# Side-chain swaps in a minibinder against a leucine rich repeat variant

A tryptophan sits at the middle of this binding site, between a small nonpolar patch and a stretch rich in polar and charged side chains. It belongs to the target, a leucine rich repeat variant from Candidatus Jorgensenbacteria.

Target sequence: MSAEELEKLVKDPDEEVRAKVAADGNLSIGQLRQLAQDESALVRCAIPVNENVTPEVLMLLIEDKEWEARWAVANSQNASIEILRKLVNDEVEPVRTSAQEHINYLSKQKRGNRF

Starting binder sequence: DEEEASEEARRRYRQYIFRAHEVLQEIKAELDDEDDDDDDAEIIYRFRQAAQRILFAGFLKARRAQ

Structure prediction before any mutation:
Amino acid sequence: MSAEELEKLVKDPDEEVRAKVAADGNLSIGQLRQLAQDESALVRCAIPVNENVTPEVLMLLIEDKEWEARWAVANSQNASIEILRKLVNDEVEPVRTSAQEHINYLSKQKRGNRF
Amino acid sequence: DEEEASEEARRRYRQYIFRAHEVLQEIKAELDDEDDDDDDAEIIYRFRQAAQRILFAGFLKARRAQ
């Protein structure tokens, strides 16, 4: 898919189209940042699913007003420990728990238990 | 209308997140026998990864049902 086609999808008036490209598109960091600030919670929830999302972009979502977006950040494979530590005190239990369990997983990976 | 359908889809998504969370906590309670083990942490992580992907796909489909 060309960069021009991606840009059209990022600006599509249909939130479903924008959410699909947010989750699956090979987007620039600028496009990811734009969609992380999208008016639609559906679109913002899609961003943490994207395989190429960065901790910088995820940081935009850790204080999102909709907790399902914060939950998505807690589960993102690209969430850093620093991001997760901000979420372990979240007011919503699934967000807190997901963040802590993710930290537990990452901590065991760092100890090299997989040798 | 579109806004109403989007809000209903979002509410269902939240509901399913809580259900998945509750199931995981029940499974964890059965695993908590003091044999703490790195494989459990990975299983829990993999469960959450799968839940996120499945529930998000459901969120998108609820939009299309409108």
């Amino acid at each position: 898919m060309s960069a021009e086609e991606l840009e059209k999808l990022v600006k599509d008036p249909d939130e479903e189209v924008r959410a699909k490209v947010a989750a699956d598109g090979n987007l620039s960091i600028g496009q990811l940042r734009q969609l992380a600030q999208d008016e639609s919670a559906l679109v913002r929830c899609a961003i943490p699913v994207n395989e190429n999302v960065t901790p910088e972009v995820l940081m935009l979502l850790i204080e999102d007003k909709e907790w399902e977006a914060r939950w998505a950040v807690a589960n993102s494979q690209n969430a850093s420990i620093e991001i997760l530590r901000k979420l372990v005190n979240d007011e919503v239990e699934p967000v807190r728990t997901s963040a802590q369990e993710h930290i537990n997983y990452l901590s065991k990976q760092k100890r090299g238990n997989r040798f | 209308d579109e806004e109403e359908a989007s809000e209903e889809a979002r509410r269902r998504y939240r509901q399913y997140i809580f259900r998945a969370h509750e199931v995981l906590q029940e499974i964890k309670a059965e695993l908590d026998d003091e044999d703490d083990d790195d494989d459990d942490a990975e299983i829990i992580y993999r469960f959450r990864q799968a839940a996120q992907r499945i529930l998000f796909a459901g969120f998108l489909k609820a939009r299309r049902a409108q």

The 66-residue binder lays two helices across the site, both reaching that tryptophan, target Trp71. All structures and binding effects here come from computation rather than experiment. Each candidate makes its swaps in the working design, the best binder up to that point, and is compared with it.

## Arg10 to Leu, Tyr45 to Asp

With Arg10 to Leu and Tyr45 to Asp, the candidate is predicted to bind far worse. On the first helix, Leu10 still meets target Glu66 and Glu68 but cannot form arginine's salt bridges. On the second, Asp45 keeps target Tyr105 and loses His102, while binder Arg48 loses its salt bridge to target Glu101. Either swap could be responsible.

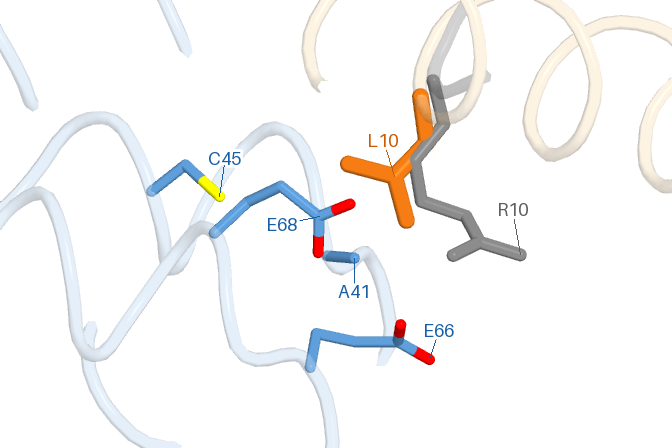
Arg10 to Leu, with the old side chain gray, the new one orange, and target residues including Glu66 and Glu68 blue. The close-ups each come from a single predicted structure, whose polar contacts are dashed; the text follows the consensus of the predictions, so the two can differ.

## Arg14 to His, Phe56 to Ile

Arg14 to His and Phe56 to Ile make predicted binding far worse. In the working design, Arg14 pairs with target Glu66 and Glu68, and Phe56 covers the nonpolar patch of target Leu42, Cys45 and Ala46. The candidate cannot be placed reliably, so lost charge pairing and poorer coverage are only plausible explanations.

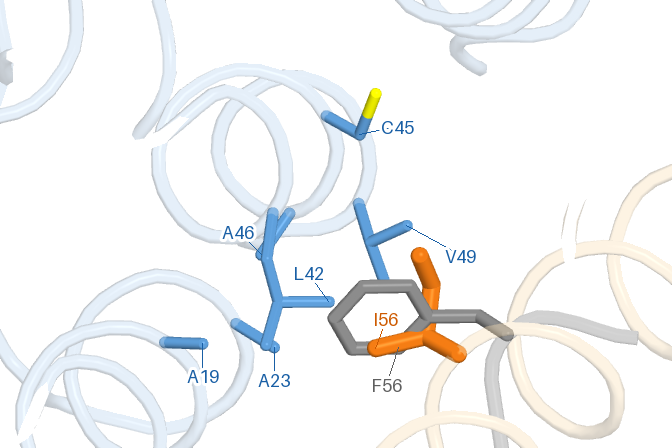
Phe56 to Ile beside target Leu42, Cys45 and Ala46.

## Leu24 to Lys, Asp38 to Asn

The candidate carrying Leu24 to Lys and Asp38 to Asn is predicted to bind far worse, and its position on the target is uncertain. Asparagine lacks the charge that pairs Asp38 with target Lys108. Leu24 only grazes target Glu101, so a lysine there might instead disturb the binder's own packing.

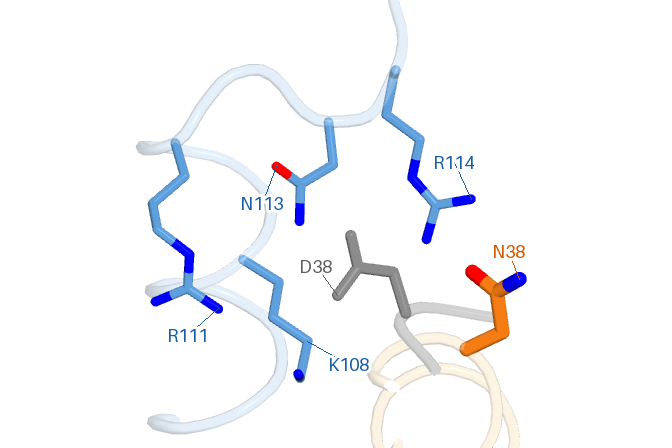
Asp38 to Asn, overlaid on the earlier design's pose, near target Lys108 and Arg111.

## His21 to Asn, Glu42 to Pro

After His21 to Asn and Glu42 to Pro, predicted binding is worse. Asn21 leaves target Glu93 but keeps Pro94 and hydrogen-bonds to Thr97. Binder Pro42 still touches target Tyr105, though binder Arg48 loses its salt bridge. Proline lacks a backbone amide hydrogen and may strain the second helix.

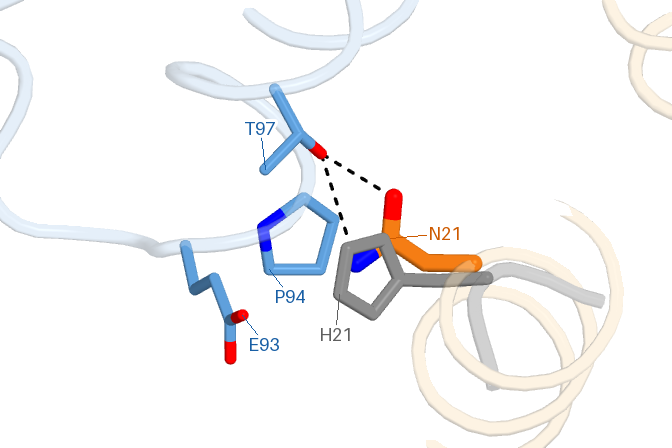
His21 to Asn beside target Glu93, Pro94 and Thr97.

## Arg14 to Asn, Arg48 to Ala

Arg14 to Asn with Arg48 to Ala is predicted to bind much worse. No dependable complex emerges. The swaps remove a positive charge from each helix, one paired with target Glu66 and Glu68 and the other with Glu101, which probably matters on so acidic a surface.

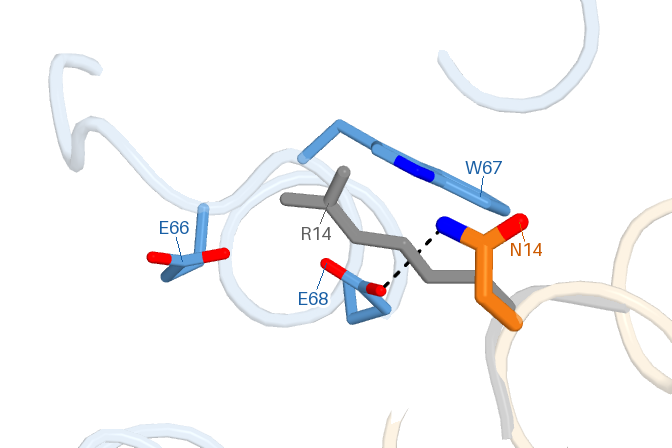
Arg14 to Asn beside target Glu66, Trp67 and Glu68.

## Glu42 to Val, Tyr45 to Leu

Combining Glu42 to Val with Tyr45 to Leu gives a candidate predicted to bind worse. Both positions keep target Tyr105, and Leu45 also keeps target His102, although leucine may fit these rings less well than tyrosine does. Farther along, binder Gln52 loses its contacts with target Val49 and Ala72.

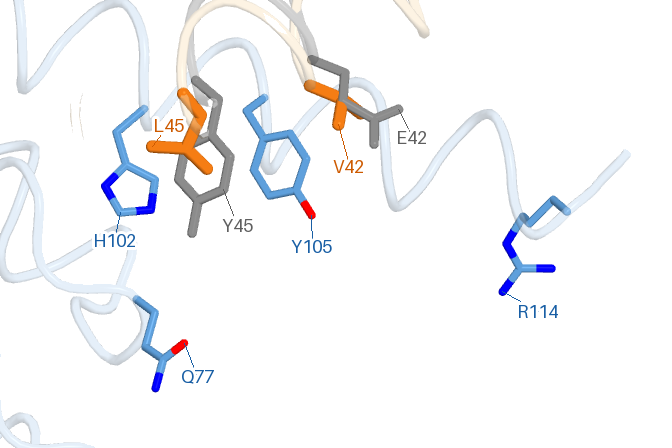
Tyr45 to Leu and Glu42 to Val near target His102 and Tyr105.

## Arg46 to Gly, Arg63 to Leu

Arg46 to Gly and Arg63 to Leu leave predicted binding about the same. Arg46 only brushes target Tyr105, and glycine makes no lasting contact. Leu63 stays against target Leu42 but gives up the salt bridge to Glu15, suggesting that this pairing is dispensable. Neither swap is kept.

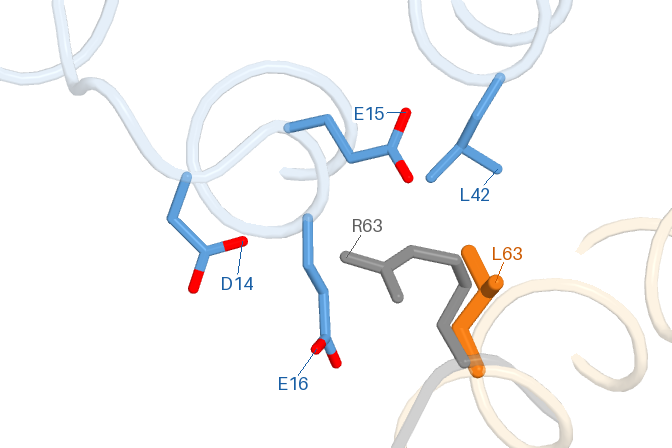
Arg63 to Leu beside target Glu15 and Leu42.

## Arg46 to His, Gln52 to Ser

With Arg46 to His and Gln52 to Ser, the candidate is predicted to bind better. His46 has no stable target contact. Gln52 reaches target Val49, Trp71, Asn75 and the Ala72 backbone, whereas Ser52 touches only Trp71. Binder Leu60 gains target Glu16. A smaller residue might let the helix settle more comfortably, but the contacts do not clearly explain the gain. Both swaps enter the working design.

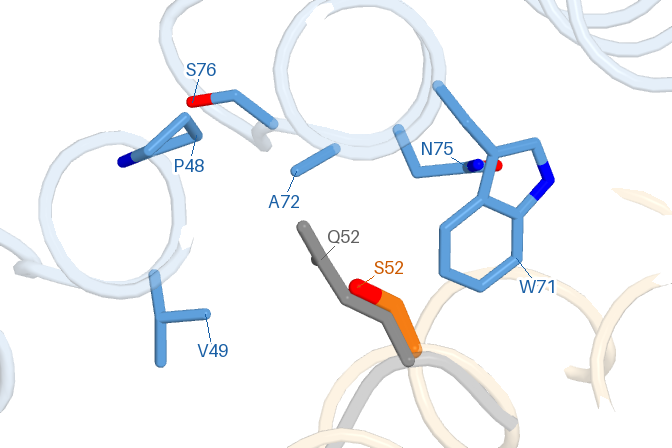
Gln52 to Ser among target Val49, Trp71, Ala72 and Asn75.

## Asp37 to Glu, Glu42 to Ala

Asp37 to Glu plus Glu42 to Ala is predicted to bind about as well as the working design, which stands. Glu37 skims target Lys108 just as aspartate does. Ala42 still meets target Tyr105, so that contact appears not to need a long acidic side chain.

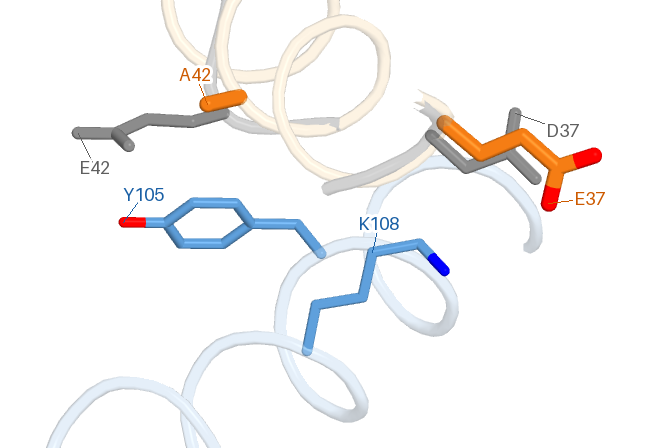
Glu42 to Ala and Asp37 to Glu near target Tyr105 and Lys108.

## His21 to Glu, Glu42 to Tyr

His21 to Glu and Glu42 to Tyr yield a candidate predicted to bind worse. Glu21 keeps target Pro94 and hydrogen-bonds to Trp71, but leaves Glu93 and Thr97. Tyr42 retains target Tyr105. New hydrogen bonds form elsewhere, yet binder Lys28 and Arg48 lose packing against target Glu101. An added negative charge near target Glu93 may be part of the cost.

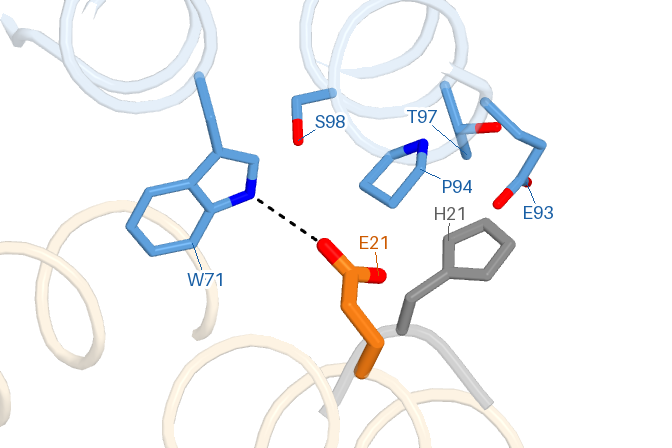
His21 to Glu among target Trp71, Glu93, Pro94 and Thr97.

## Ile17 to Leu, Glu42 to Lys

Swapping Ile17 to Leu and Glu42 to Lys makes predicted binding far worse, with no trustworthy placement. Ile17 nestles among target Trp67, Glu68, Trp71 and Pro94, where even a change in branching could spoil the fit. The charge reversal at binder position 42, near the target's basic tail, could also contribute.

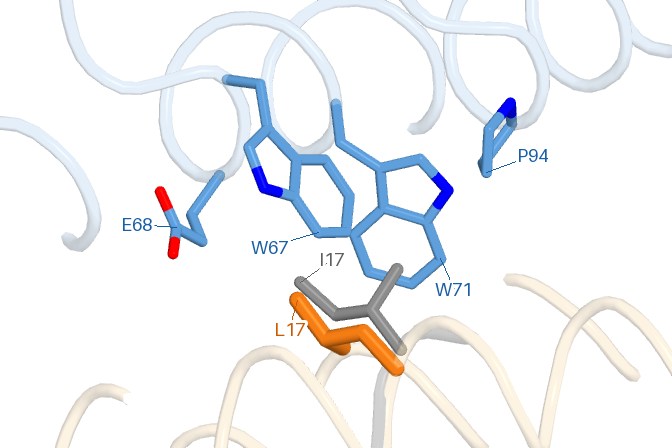
Ile17 to Leu among target Trp67, Glu68, Trp71 and Pro94.

## Arg10 to His, Phe59 to Trp

The candidate with Arg10 to His and Phe59 to Trp is predicted to bind better. His10 trades salt bridges with target Glu66 and Glu68 for a hydrogen bond to Glu68. The larger Trp59 keeps target Leu42 and extends to Cys45, while binder Leu60 lets go of target Glu16. Fuller coverage of the nonpolar patch is a plausible benefit, though neither swap is tested alone. Both are carried forward.

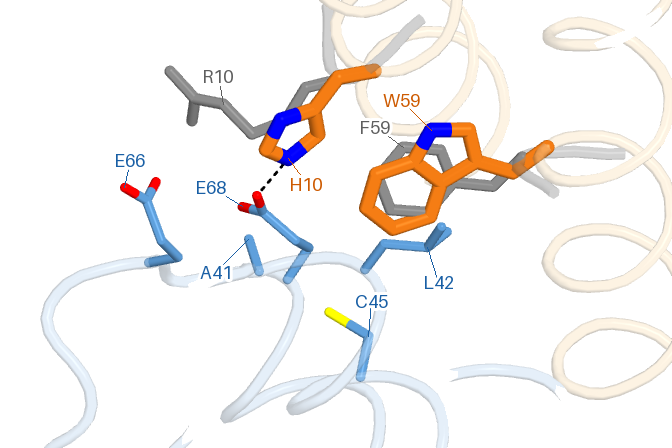
Arg10 to His and Phe59 to Trp with target Leu42, Cys45, Glu66 and Glu68.

## His21 to Asn, Arg64 to Ala

His21 to Asn with Arg64 to Ala leaves predicted binding essentially unchanged. Asn21 again exchanges its contact with target Glu93 for a hydrogen bond to Thr97. Ala64 removes a positive charge close to target Lys20, which binder Leu60 now touches. Any relief of repulsion brings no net gain, and the working design stays.

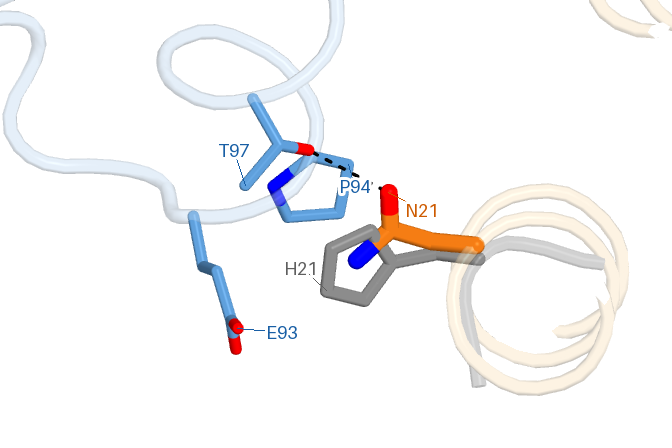
His21 to Asn facing target Glu93, Pro94 and Thr97.

## His21 to Asn, Asp37 to Glu

Pairing His21 to Asn with Asp37 to Glu gives a candidate predicted to bind about the same, and it is set aside. Asn21 repeats its hydrogen bond to target Thr97. Target Lys108 loses a backbone hydrogen bond with binder position 37 and its salt bridge to binder Asp38. Asn21 thus looks tolerated, which points toward proline as the likelier problem in their earlier pairing.

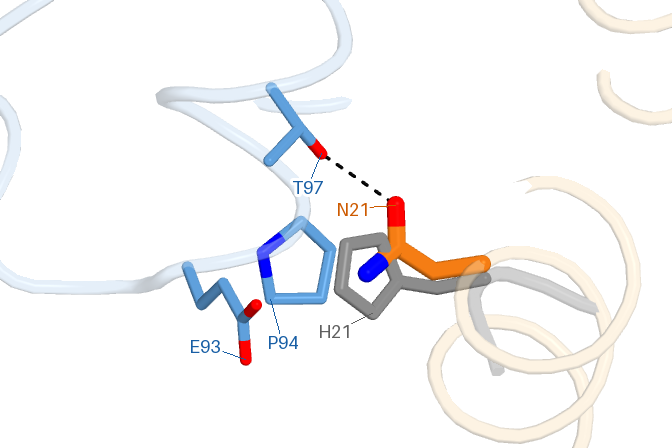
His21 to Asn next to target Glu93, Pro94 and Thr97.

## Asp37 to Glu, Arg64 to Ala

Together, Asp37 to Glu and Arg64 to Ala make little difference to predicted binding. Glu37 replaces the backbone hydrogen bond to target Lys108 with a salt bridge, and Ala64 removes the like charge near target Lys20. Both look helpful, but binder Leu60 shifts from target Leu42 to Lys20, perhaps offsetting them. Neither is adopted.

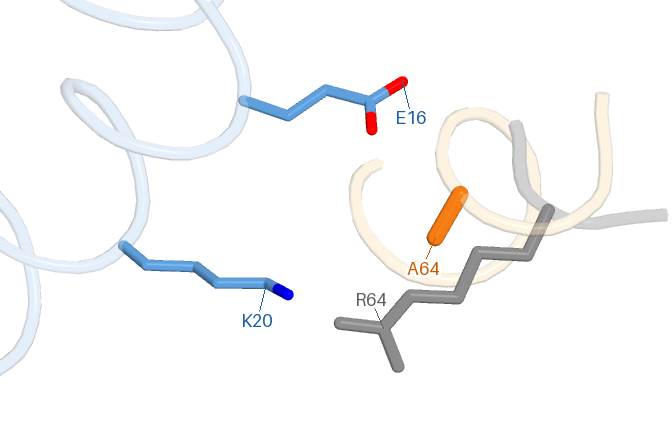
Arg64 to Ala near target Glu16 and Lys20.

## Arg14 to Leu, Ile17 to Arg

With Arg14 to Leu and Ile17 to Arg, the candidate is predicted to bind far worse. Its placement is unreliable, so the cause is inferred: leucine cannot maintain the salt bridge to target Glu68, and arginine brings a long, charged side chain to where isoleucine fits against target Trp67 and Trp71.

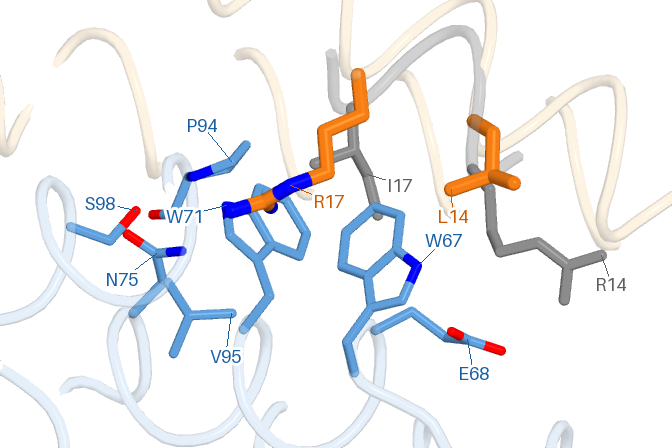
Ile17 to Arg and Arg14 to Leu, overlaid on the earlier design's pose, near target Trp67, Glu68 and Trp71.

## Asp38 to Glu, Arg53 to Lys

Asp38 to Glu and Arg53 to Lys produce a candidate predicted to bind about equally well. Glu38 touches target Lys108 without the former salt bridge, and Lys53 loses arginine's hydrogen bond to the target Val49 backbone. These links seem to contribute little. The working design is unchanged.

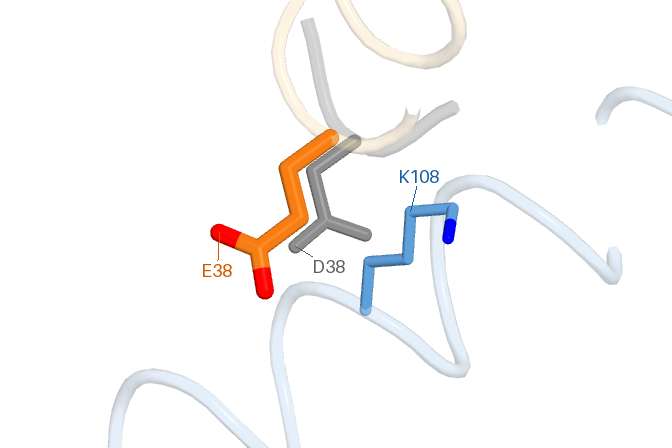
Asp38 to Glu beside target Lys108.

## Phe18 to Tyr, Ala41 to Asp

After Phe18 to Tyr and Ala41 to Asp, predicted binding holds roughly level. Tyr18 preserves the ring's contacts with target Trp67 and Pro94. Asp41 adds a salt bridge to target Lys108, perhaps worth little at the edge of the site, where water competes. The swaps are not retained.

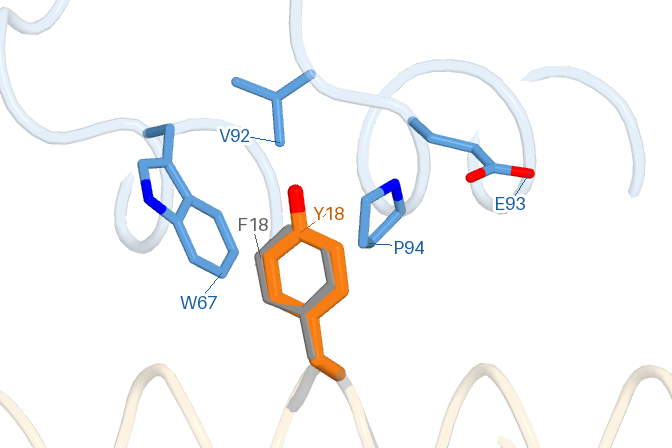
Phe18 to Tyr beside target Trp67 and Pro94.

## Phe18 to Leu, His21 to Phe

Phe18 to Leu combined with His21 to Phe is predicted to bind worse. Leu18 keeps target Trp67 but no longer reaches Pro94. Phe21 meets target Glu93, Pro94 and Thr97 as histidine does, but offers no polar atoms. Either the shorter reach or the lost polarity could account for the drop.

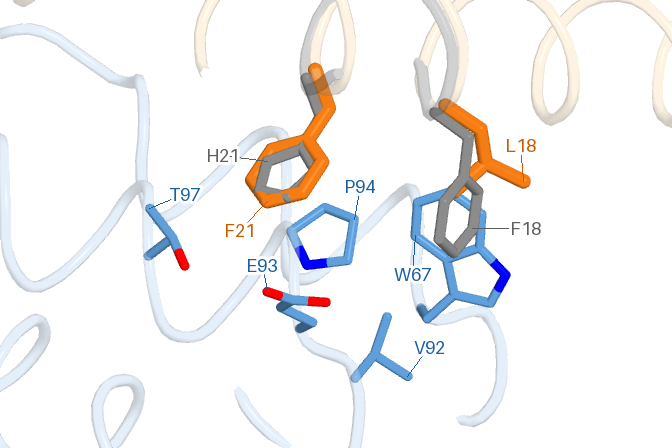
His21 to Phe and Phe18 to Leu near target Trp67, Glu93, Pro94 and Thr97.

## The resulting design

The best design overall carries Arg10 to His, Arg46 to His, Gln52 to Ser and Phe59 to Trp. It is predicted to bind better than the starting binder, and its interface is modelled with confidence.

Final binder sequence: DEEEASEEAHRRYRQYIFRAHEVLQEIKAELDDEDDDDDDAEIIYHFRQAASRILFAGWLKARRAQ

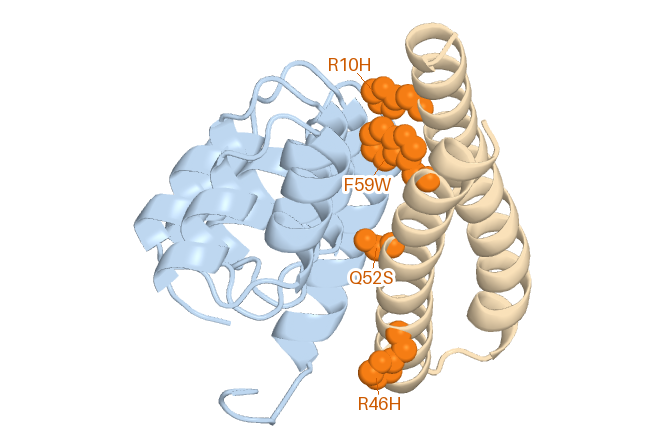
The whole final complex, with the target pale blue, the binder pale orange, and side chains that differ from the start as orange spheres.

## What this target wants from a binder

Because the swaps come in pairs, preferences at single positions are inferences. On the first helix, the predictions favor a positive Arg14 against target Glu68, a branched nonpolar Ile17 against target Trp67 and Trp71, and an aromatic ring at position 18 spanning target Trp67 and Pro94. Histidine suits binder position 10, and a neutral polar histidine or asparagine suits position 21.

On the second helix, they favor large aromatics, Phe56 and Trp59, over target Leu42 and Cys45, with a small serine at position 52 beside target Trp71. Binder Tyr45 is best kept against target His102 and Tyr105, and binder Arg48 near target Glu101.

Adjusting charge pairs at the edges, around target Glu15, Lys20 and Lys108, brings no predicted gain. The predictions argue against removing binder Arg14 or Arg48, reshaping Ile17, or replacing the rings at positions 18, 45 and 56 with smaller side chains. Charge at binder positions 21 or 24, and proline or lysine at 42, also appear only in candidates predicted to bind worse.